The starting design was a 124-residue nanobody modelled against glutaredoxin from Marinococcus luteus, with its CDR2 and CDR3 loops resting on a patch made mostly of target loops.

Target sequence: MVTLYTIDGCQDCWHWREMLEKNHISFREKNLFTDKQAVNDLLASIGEVKAPVLLCRKKQIPLSSVLASHC

Starting design: QVQLQESGGGLVQAGGSLRLSCAASEHLSEFDTMGWFRQAPGKEREFVAAILSLIRFTYYADSVKGRFTISRDNAKRTQYLQMSSLKPEDTAVYYCAAGKGLGDPRRPEEYDYWGQGTQVTVSS

In silico complex, binder last:
């Protein structure tokens, strides 16, 4: 399961969401403003908080790899 | 007690520039969010710009994007709003605000501390 981490008002977050949806990729979305676990996920996995981020099995993965179905 | 004090307001012709300053009584690292709001006569207070420190993300209202730049100098405990290409509709009292906690900085309820405001007047 791929997880997309977002914040509100973020154009890149919207673009990544659109690309995932356009390519029929199944994903979960966690918003850093409303989901306390989202911040903890990023700190544990990559040691920093940023958006947008894609995690696959707790590892950061590029959008291009997700779109090529490499998760 | 946290105190915020704005300065740098004044009268400027359309097309001109101003830099607003917001001096804080505490180190800026005490705040997760710092921002600027403005209120024109007869209008509701509106969001202008903010920095969300944890992720170093900066927000701008659509009406000011490309013209205003928010920044800070931690050593001086000061946040700045550099305003360029000013228009008469930018005329307002500008308020500095700061908050603790990660939330949408475009919402005024995310801010715990407010300055008293500085007047910016843009003549045509």
């Amino acid at each position: 399961m791929v997880t997309l981490y977002t914040i509100d008002g973020c154009q890149d977050c919207w673009h990544w969401r659109e690309m995932l949806e356009k390519n029929h990729i199944s994903f979960r979305e966690k918003n850093l403003f409303t989901d306390k676990q989202a911040v903890n996920d990023l700190l544990a996995s990559i040691g920093e908080v940023k958006a947008p981020v894609l995690l696959c099995r707790k590892k950061q993965i590029p959008l291009s790899s997700v779109l090529a179905s490499h998760c | 007690q946290v105190q915020l004090q704005e300065s740098g307001g004044g009268l400027v012709q359309a097309g001109g520039s101003l830099r607003l300053s917001c001096a804080a009584s505490e180190h800026l690292s005490e705040f997760d969010t710092m921002g600027w709001f403005r209120q024109a006569p007869g209008k509701e207070r509106e969001f202008v710009a903010a920095i969300l420190s944890l992720i170093r993300f900066t927000y701008y209202a659509d009406s000011v994007k490309g013209r205003f730049t928010i920044s800070r100098d931690n050593a001086k405990r000061t946040q700045y709003l550099q305003m360029s290409s000013l228009k008469p509709e930018d005329t307002a009292v500008y308020y500095c605000a700061a908050g603790k906690g990660l939330g949408d900085p475009r919402r005024p309820e995310e801010y715990d501390y407010w300055g008293q405001g500085t007047q910016v007047t843009v003549s045509s």

Residues are numbered sequentially along each chain, not by an antibody scheme. In the binder's CDR2, L52 lay against target F33, L54 against V49, I55 against I7, V49 and K50, and F57 against I7 and C10. Binder Y59 touched target I7, G9 and F33 and formed a hydrogen bond to the backbone of D8. From CDR3, L102, D104 and P105 gathered around target F33, with L102 also reaching L32. All structures and effects on binding described here were computed rather than measured.

In the first trial, L54T, L102M and D104T in the binder were together predicted to weaken binding. L54 had rested on target V49, L102 on L32 and F33, and D104 on F33, close to the like charge of D8. The variant could not be placed reliably, and no single replacement could be blamed. The starting design was kept.

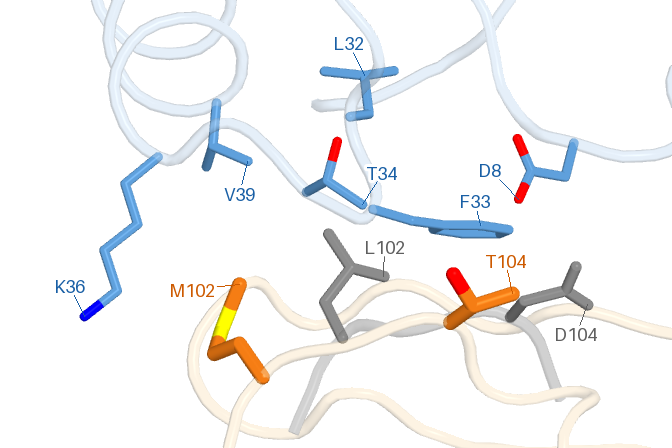
Binder replacements D104T and L102M near target D8, L32 and F33, with old side chains in gray, new ones in orange and target residues in blue. The close-ups each come from a single predicted structure, whose polar contacts are dashed; the text counts only contacts that most of the models share.

The predicted effect of G103V, in CDR3, was to improve target engagement over the starting design. Glycine and valine both only grazed target F33, so the contacts did not explain the gain. A small branched residue may have steadied the loop where glycine left it flexible. This variant became the best design so far.

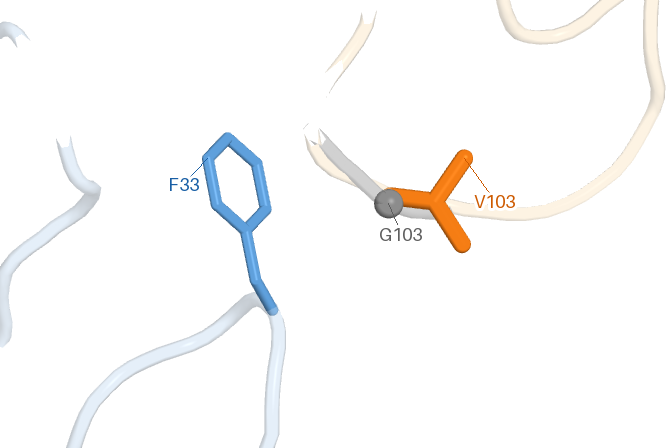
Binder G103V beside target F33.

With L102V, the binder likely ranked far below the best design so far. Leucine had bridged target L32 and F33, whereas the valine variant had no dependable pose. Valine is also hydrophobic but is one carbon shorter, which suggested that reach mattered here.

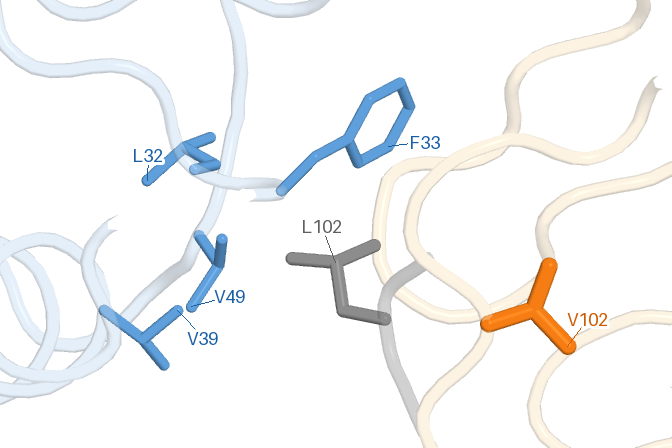
Binder L102V, laid onto the earlier design's pose, with target L32, F33, V39 and V49.

D104Y in the binder was predicted to weaken binding greatly. The aspartate had leaned on target F33 while lying near the negative D8. Tyrosine removed that apparent repulsion and offered a ring to F33, yet the position of the binder became uncertain.

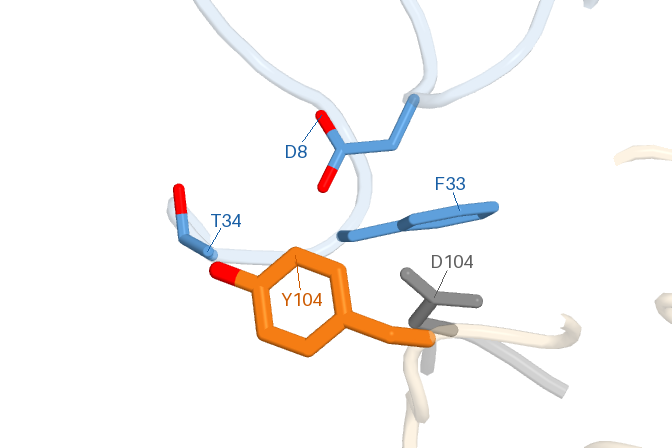
Binder D104Y near target D8, F33 and T34.

The computed effect of F57L was a large reduction in engagement. The phenylalanine ring had covered target I7 and C10, and no trustworthy arrangement emerged with leucine. A smaller aliphatic side chain perhaps could not stand in for that broad, flat surface.

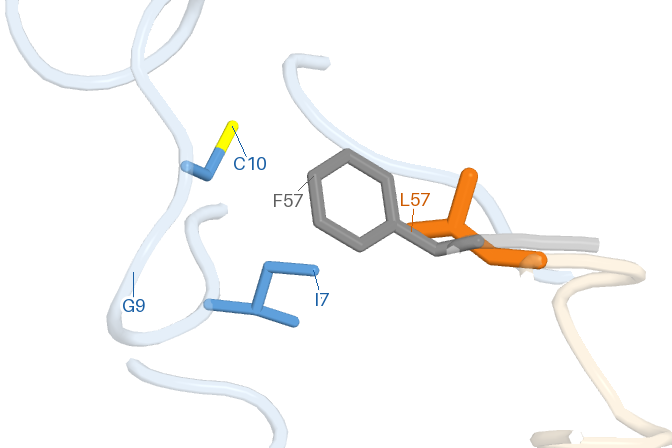
Binder F57L with target I7, G9 and C10.

With L52I, F57P and Y59S, the binder likely ranked far below the best design so far. The original residues had met target F33, I7, C10 and G9, and Y59 had supplied the hydrogen bond to D8. Two aromatic rings disappeared at once and the pose was left unresolved, so the separate contributions could not be read.

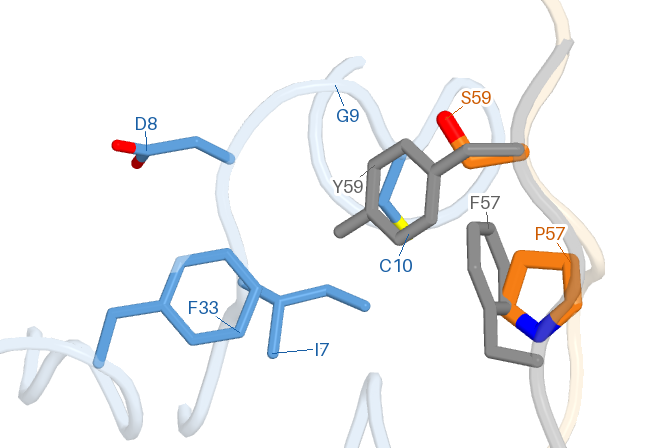
Binder Y59S and F57P, laid onto the earlier design's pose, with target I7, D8, G9, C10 and F33.

D104A was predicted to weaken binding sharply. Alanine, like tyrosine, removed the charge near target D8, and again the complex could not be modelled with confidence. Since a small and a large neutral residue both fared badly, aspartate may have helped shape CDR3 against F33, although its contacts did not establish this.

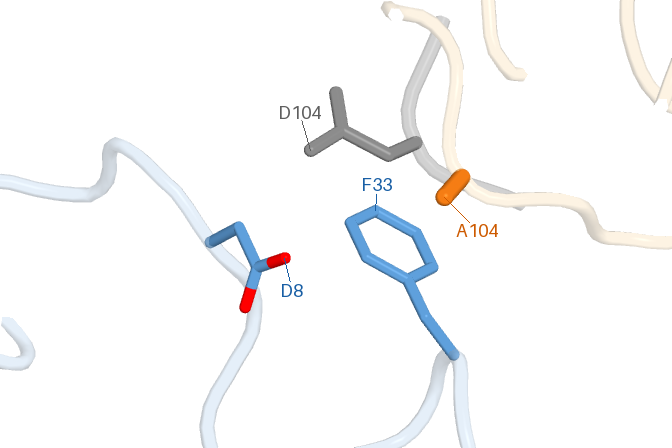
Binder D104A near target D8 and F33.

The modelled effect of V103L was reduced engagement. Valine had only brushed target F33, and the longer leucine gave no settled pose. Extra hydrophobic bulk seemed to offer no advantage at this edge of the interface.

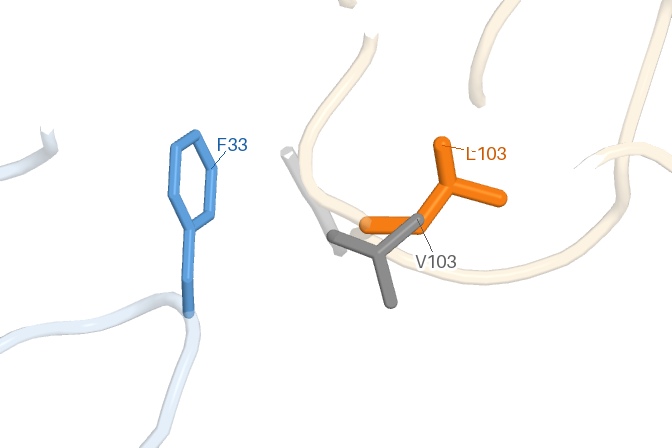
Binder V103L beside target F33.

With F57I, the binder likely ranked below the best design so far. Isoleucine kept the hydrophobic character of the ring that had met target I7 and C10, but the variant's placement was doubtful. As with leucine, hydrophobicity alone appeared insufficient.

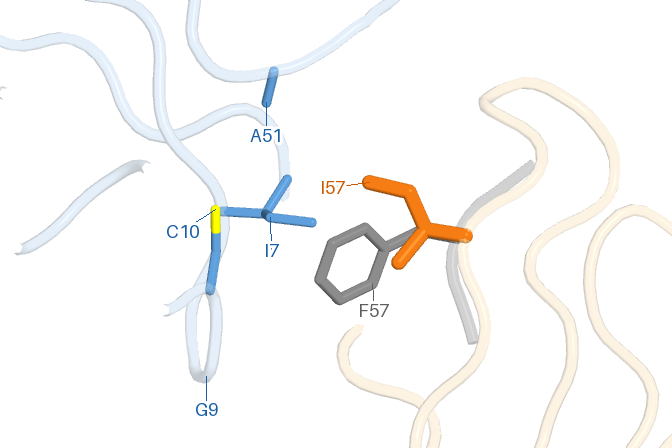
Binder F57I with target I7, G9, C10 and A51.

F57Q was also predicted to weaken binding. It put a flexible, polar amide where the ring had faced target I7 and C10, and no reliable contacts could be assigned. All three single replacements at this position were consistent with a preference for phenylalanine's size and shape.

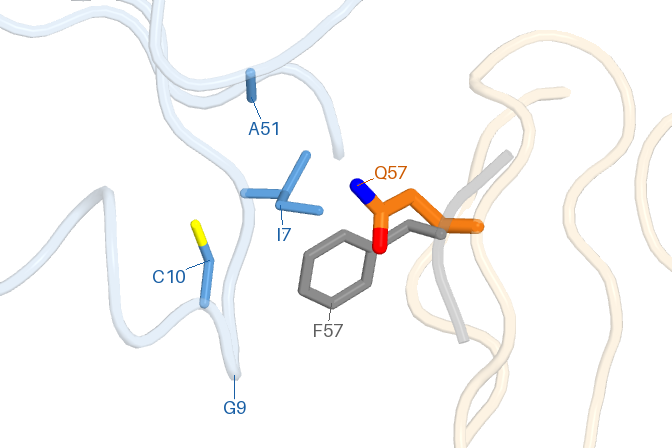
Binder F57Q with target I7, G9, C10 and A51.

The predicted effect of V103H was a reduction in engagement. Histidine made the same glancing contact with target F33 as valine, leaving the loss unexplained by contacts. Together with the leucine result, it suggested that a larger side chain suited this part of the loop less well.

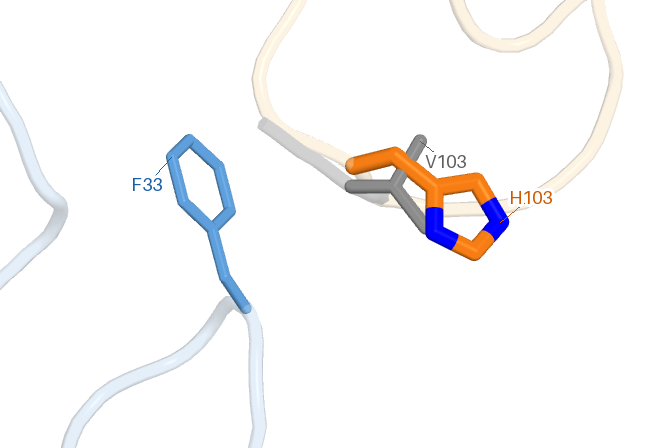
Binder V103H beside target F33.

With I55F, F57R and V103G, the binder likely ranked far below the best design so far. These replacements enlarged the residue lying on target I7, V49 and K50, put a charge in place of the ring on I7 and C10, and undid the earlier gain at position 103. No convincing pose remained, and any of the three could have contributed.

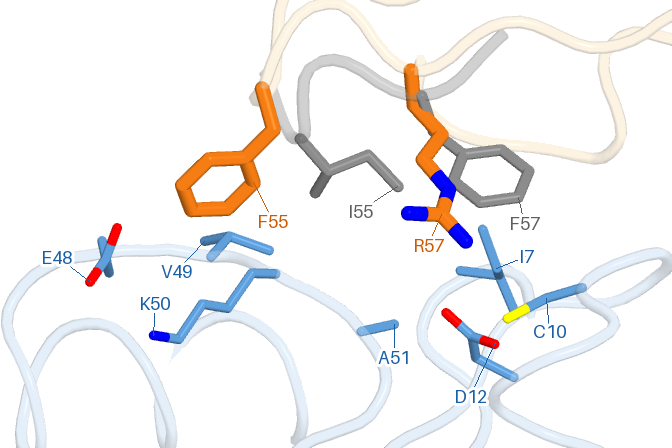
Binder I55F and F57R, laid onto the earlier design's pose, with target I7, C10, V49 and K50.

L54R, Y59W and V103F were together predicted to weaken binding. Larger side chains took over the positions facing target V49, the stretch from I7 to G9, and F33, and the hydroxyl of Y59 was removed. The resulting geometry was too uncertain to show which change mattered most.

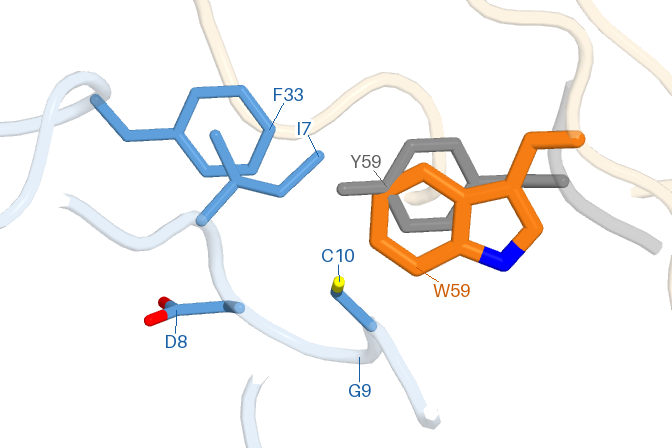
Binder Y59W with target I7, D8, G9, C10 and F33.

The computed effect of Y59T was reduced engagement. Tyrosine had lain on target I7 and G9 while hydrogen bonding to the backbone of D8. The threonine variant lacked a well-defined pose, plausibly because its hydroxyl sits on too short a side chain to span the same distance.

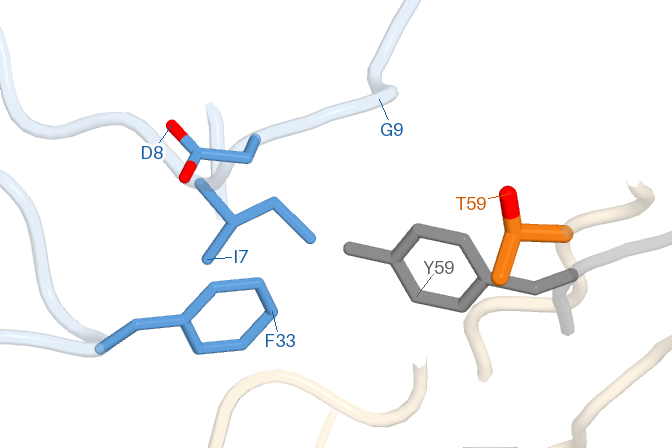
Binder Y59T with target I7, D8, G9 and F33.

With L54M, G101E and E110P, the binder likely ranked above the best design so far. Methionine rested on target V49 as leucine had, while positions 101 and 110 in CDR3 made no lasting target contact before or after. Binder I55 lost its contact with target I7. The contacts therefore did not account for the gain, and no one replacement could be credited. All three were carried forward alongside V103.

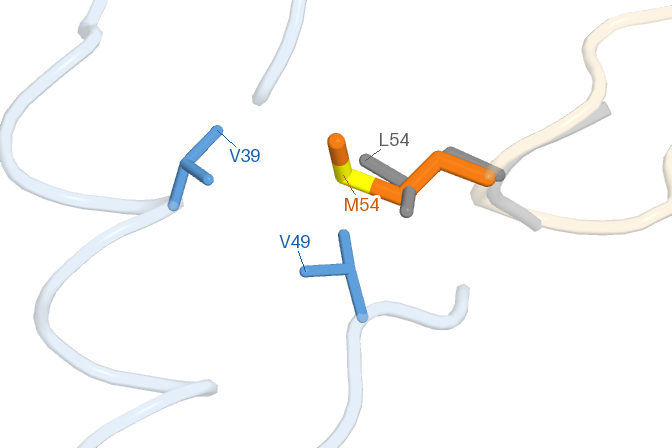
Binder L54M near target V39 and V49.

Y59S, this time alone, was predicted to weaken binding greatly. Serine made no persistent contact with the target, giving up both the hydrogen bond to the D8 backbone and the packing on G9. Binder I55 regained target I7 and binder P105 regained F33, but these apparently did not compensate. As with threonine, a hydroxyl without the ring's reach seemed inadequate.

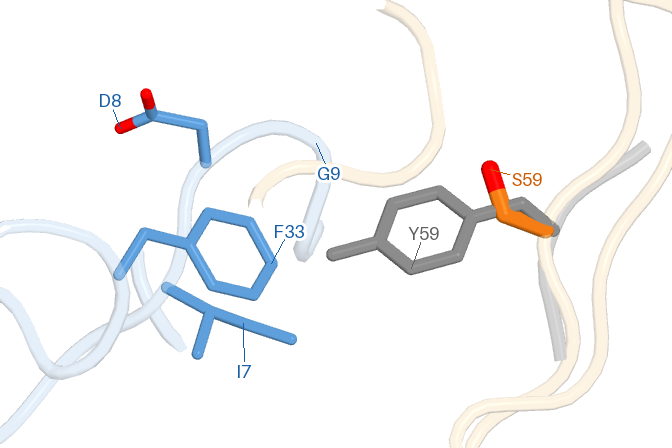
Binder Y59S with target I7, D8, G9 and F33.

The predicted effect of I55L was improved engagement. In the best design so far, isoleucine had touched target V49 and K50. Leucine kept both, recovered I7 and added A51. Moving the branch one carbon farther from the backbone probably let the same volume fit this largely nonpolar patch more fully, and the replacement was retained.

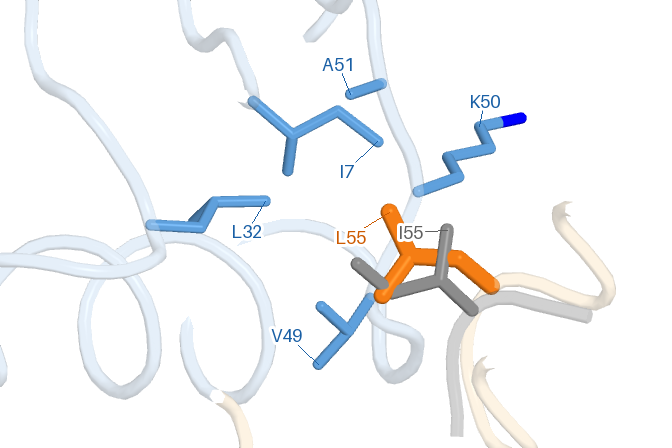
Binder I55L with target I7, L32, V49, K50 and A51.

The best design overall thus carried L54M, I55L, G101E, G103V and E110P. It ranked far above the starting design in predicted binding, and its interface was modelled with moderate confidence.

Final design: QVQLQESGGGLVQAGGSLRLSCAASEHLSEFDTMGWFRQAPGKEREFVAAILSMLRFTYYADSVKGRFTISRDNAKRTQYLQMSSLKPEDTAVYYCAAGKELVDPRRPEPYDYWGQGTQVTVSS

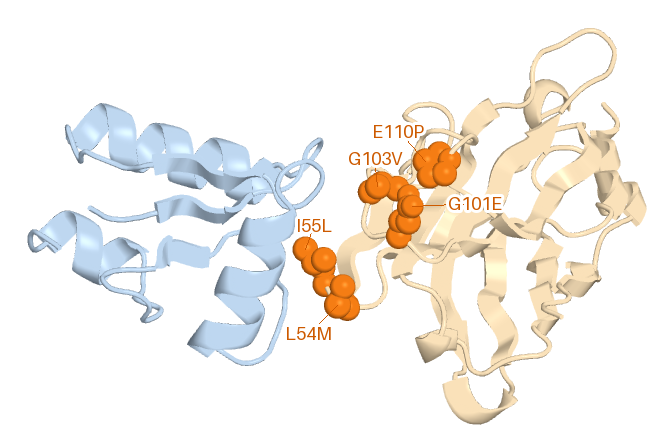
The whole final complex, with the target in pale blue, the binder in pale orange and side chains that differ from the start as orange spheres.

For this target, the predictions favored a mostly hydrophobic CDR2 surface with one well-placed backbone hydrogen bond. They preferred leucine at binder position 55 across target I7, V49, K50 and A51, phenylalanine at 57 over I7 and C10, and tyrosine at 59 to reach G9 and the D8 backbone. Leucine or methionine at 54 covered target V49. Binder L52, L102 and D104 held target F33, with valine the best of the residues tried at 103. E101 and P110 accompanied a gain but were never tested separately. The predictions argued against giving up the rings at 57 and 59, shortening L102, going larger than valine at 103, or exchanging D104 for a neutral residue simply because it lay near target D8.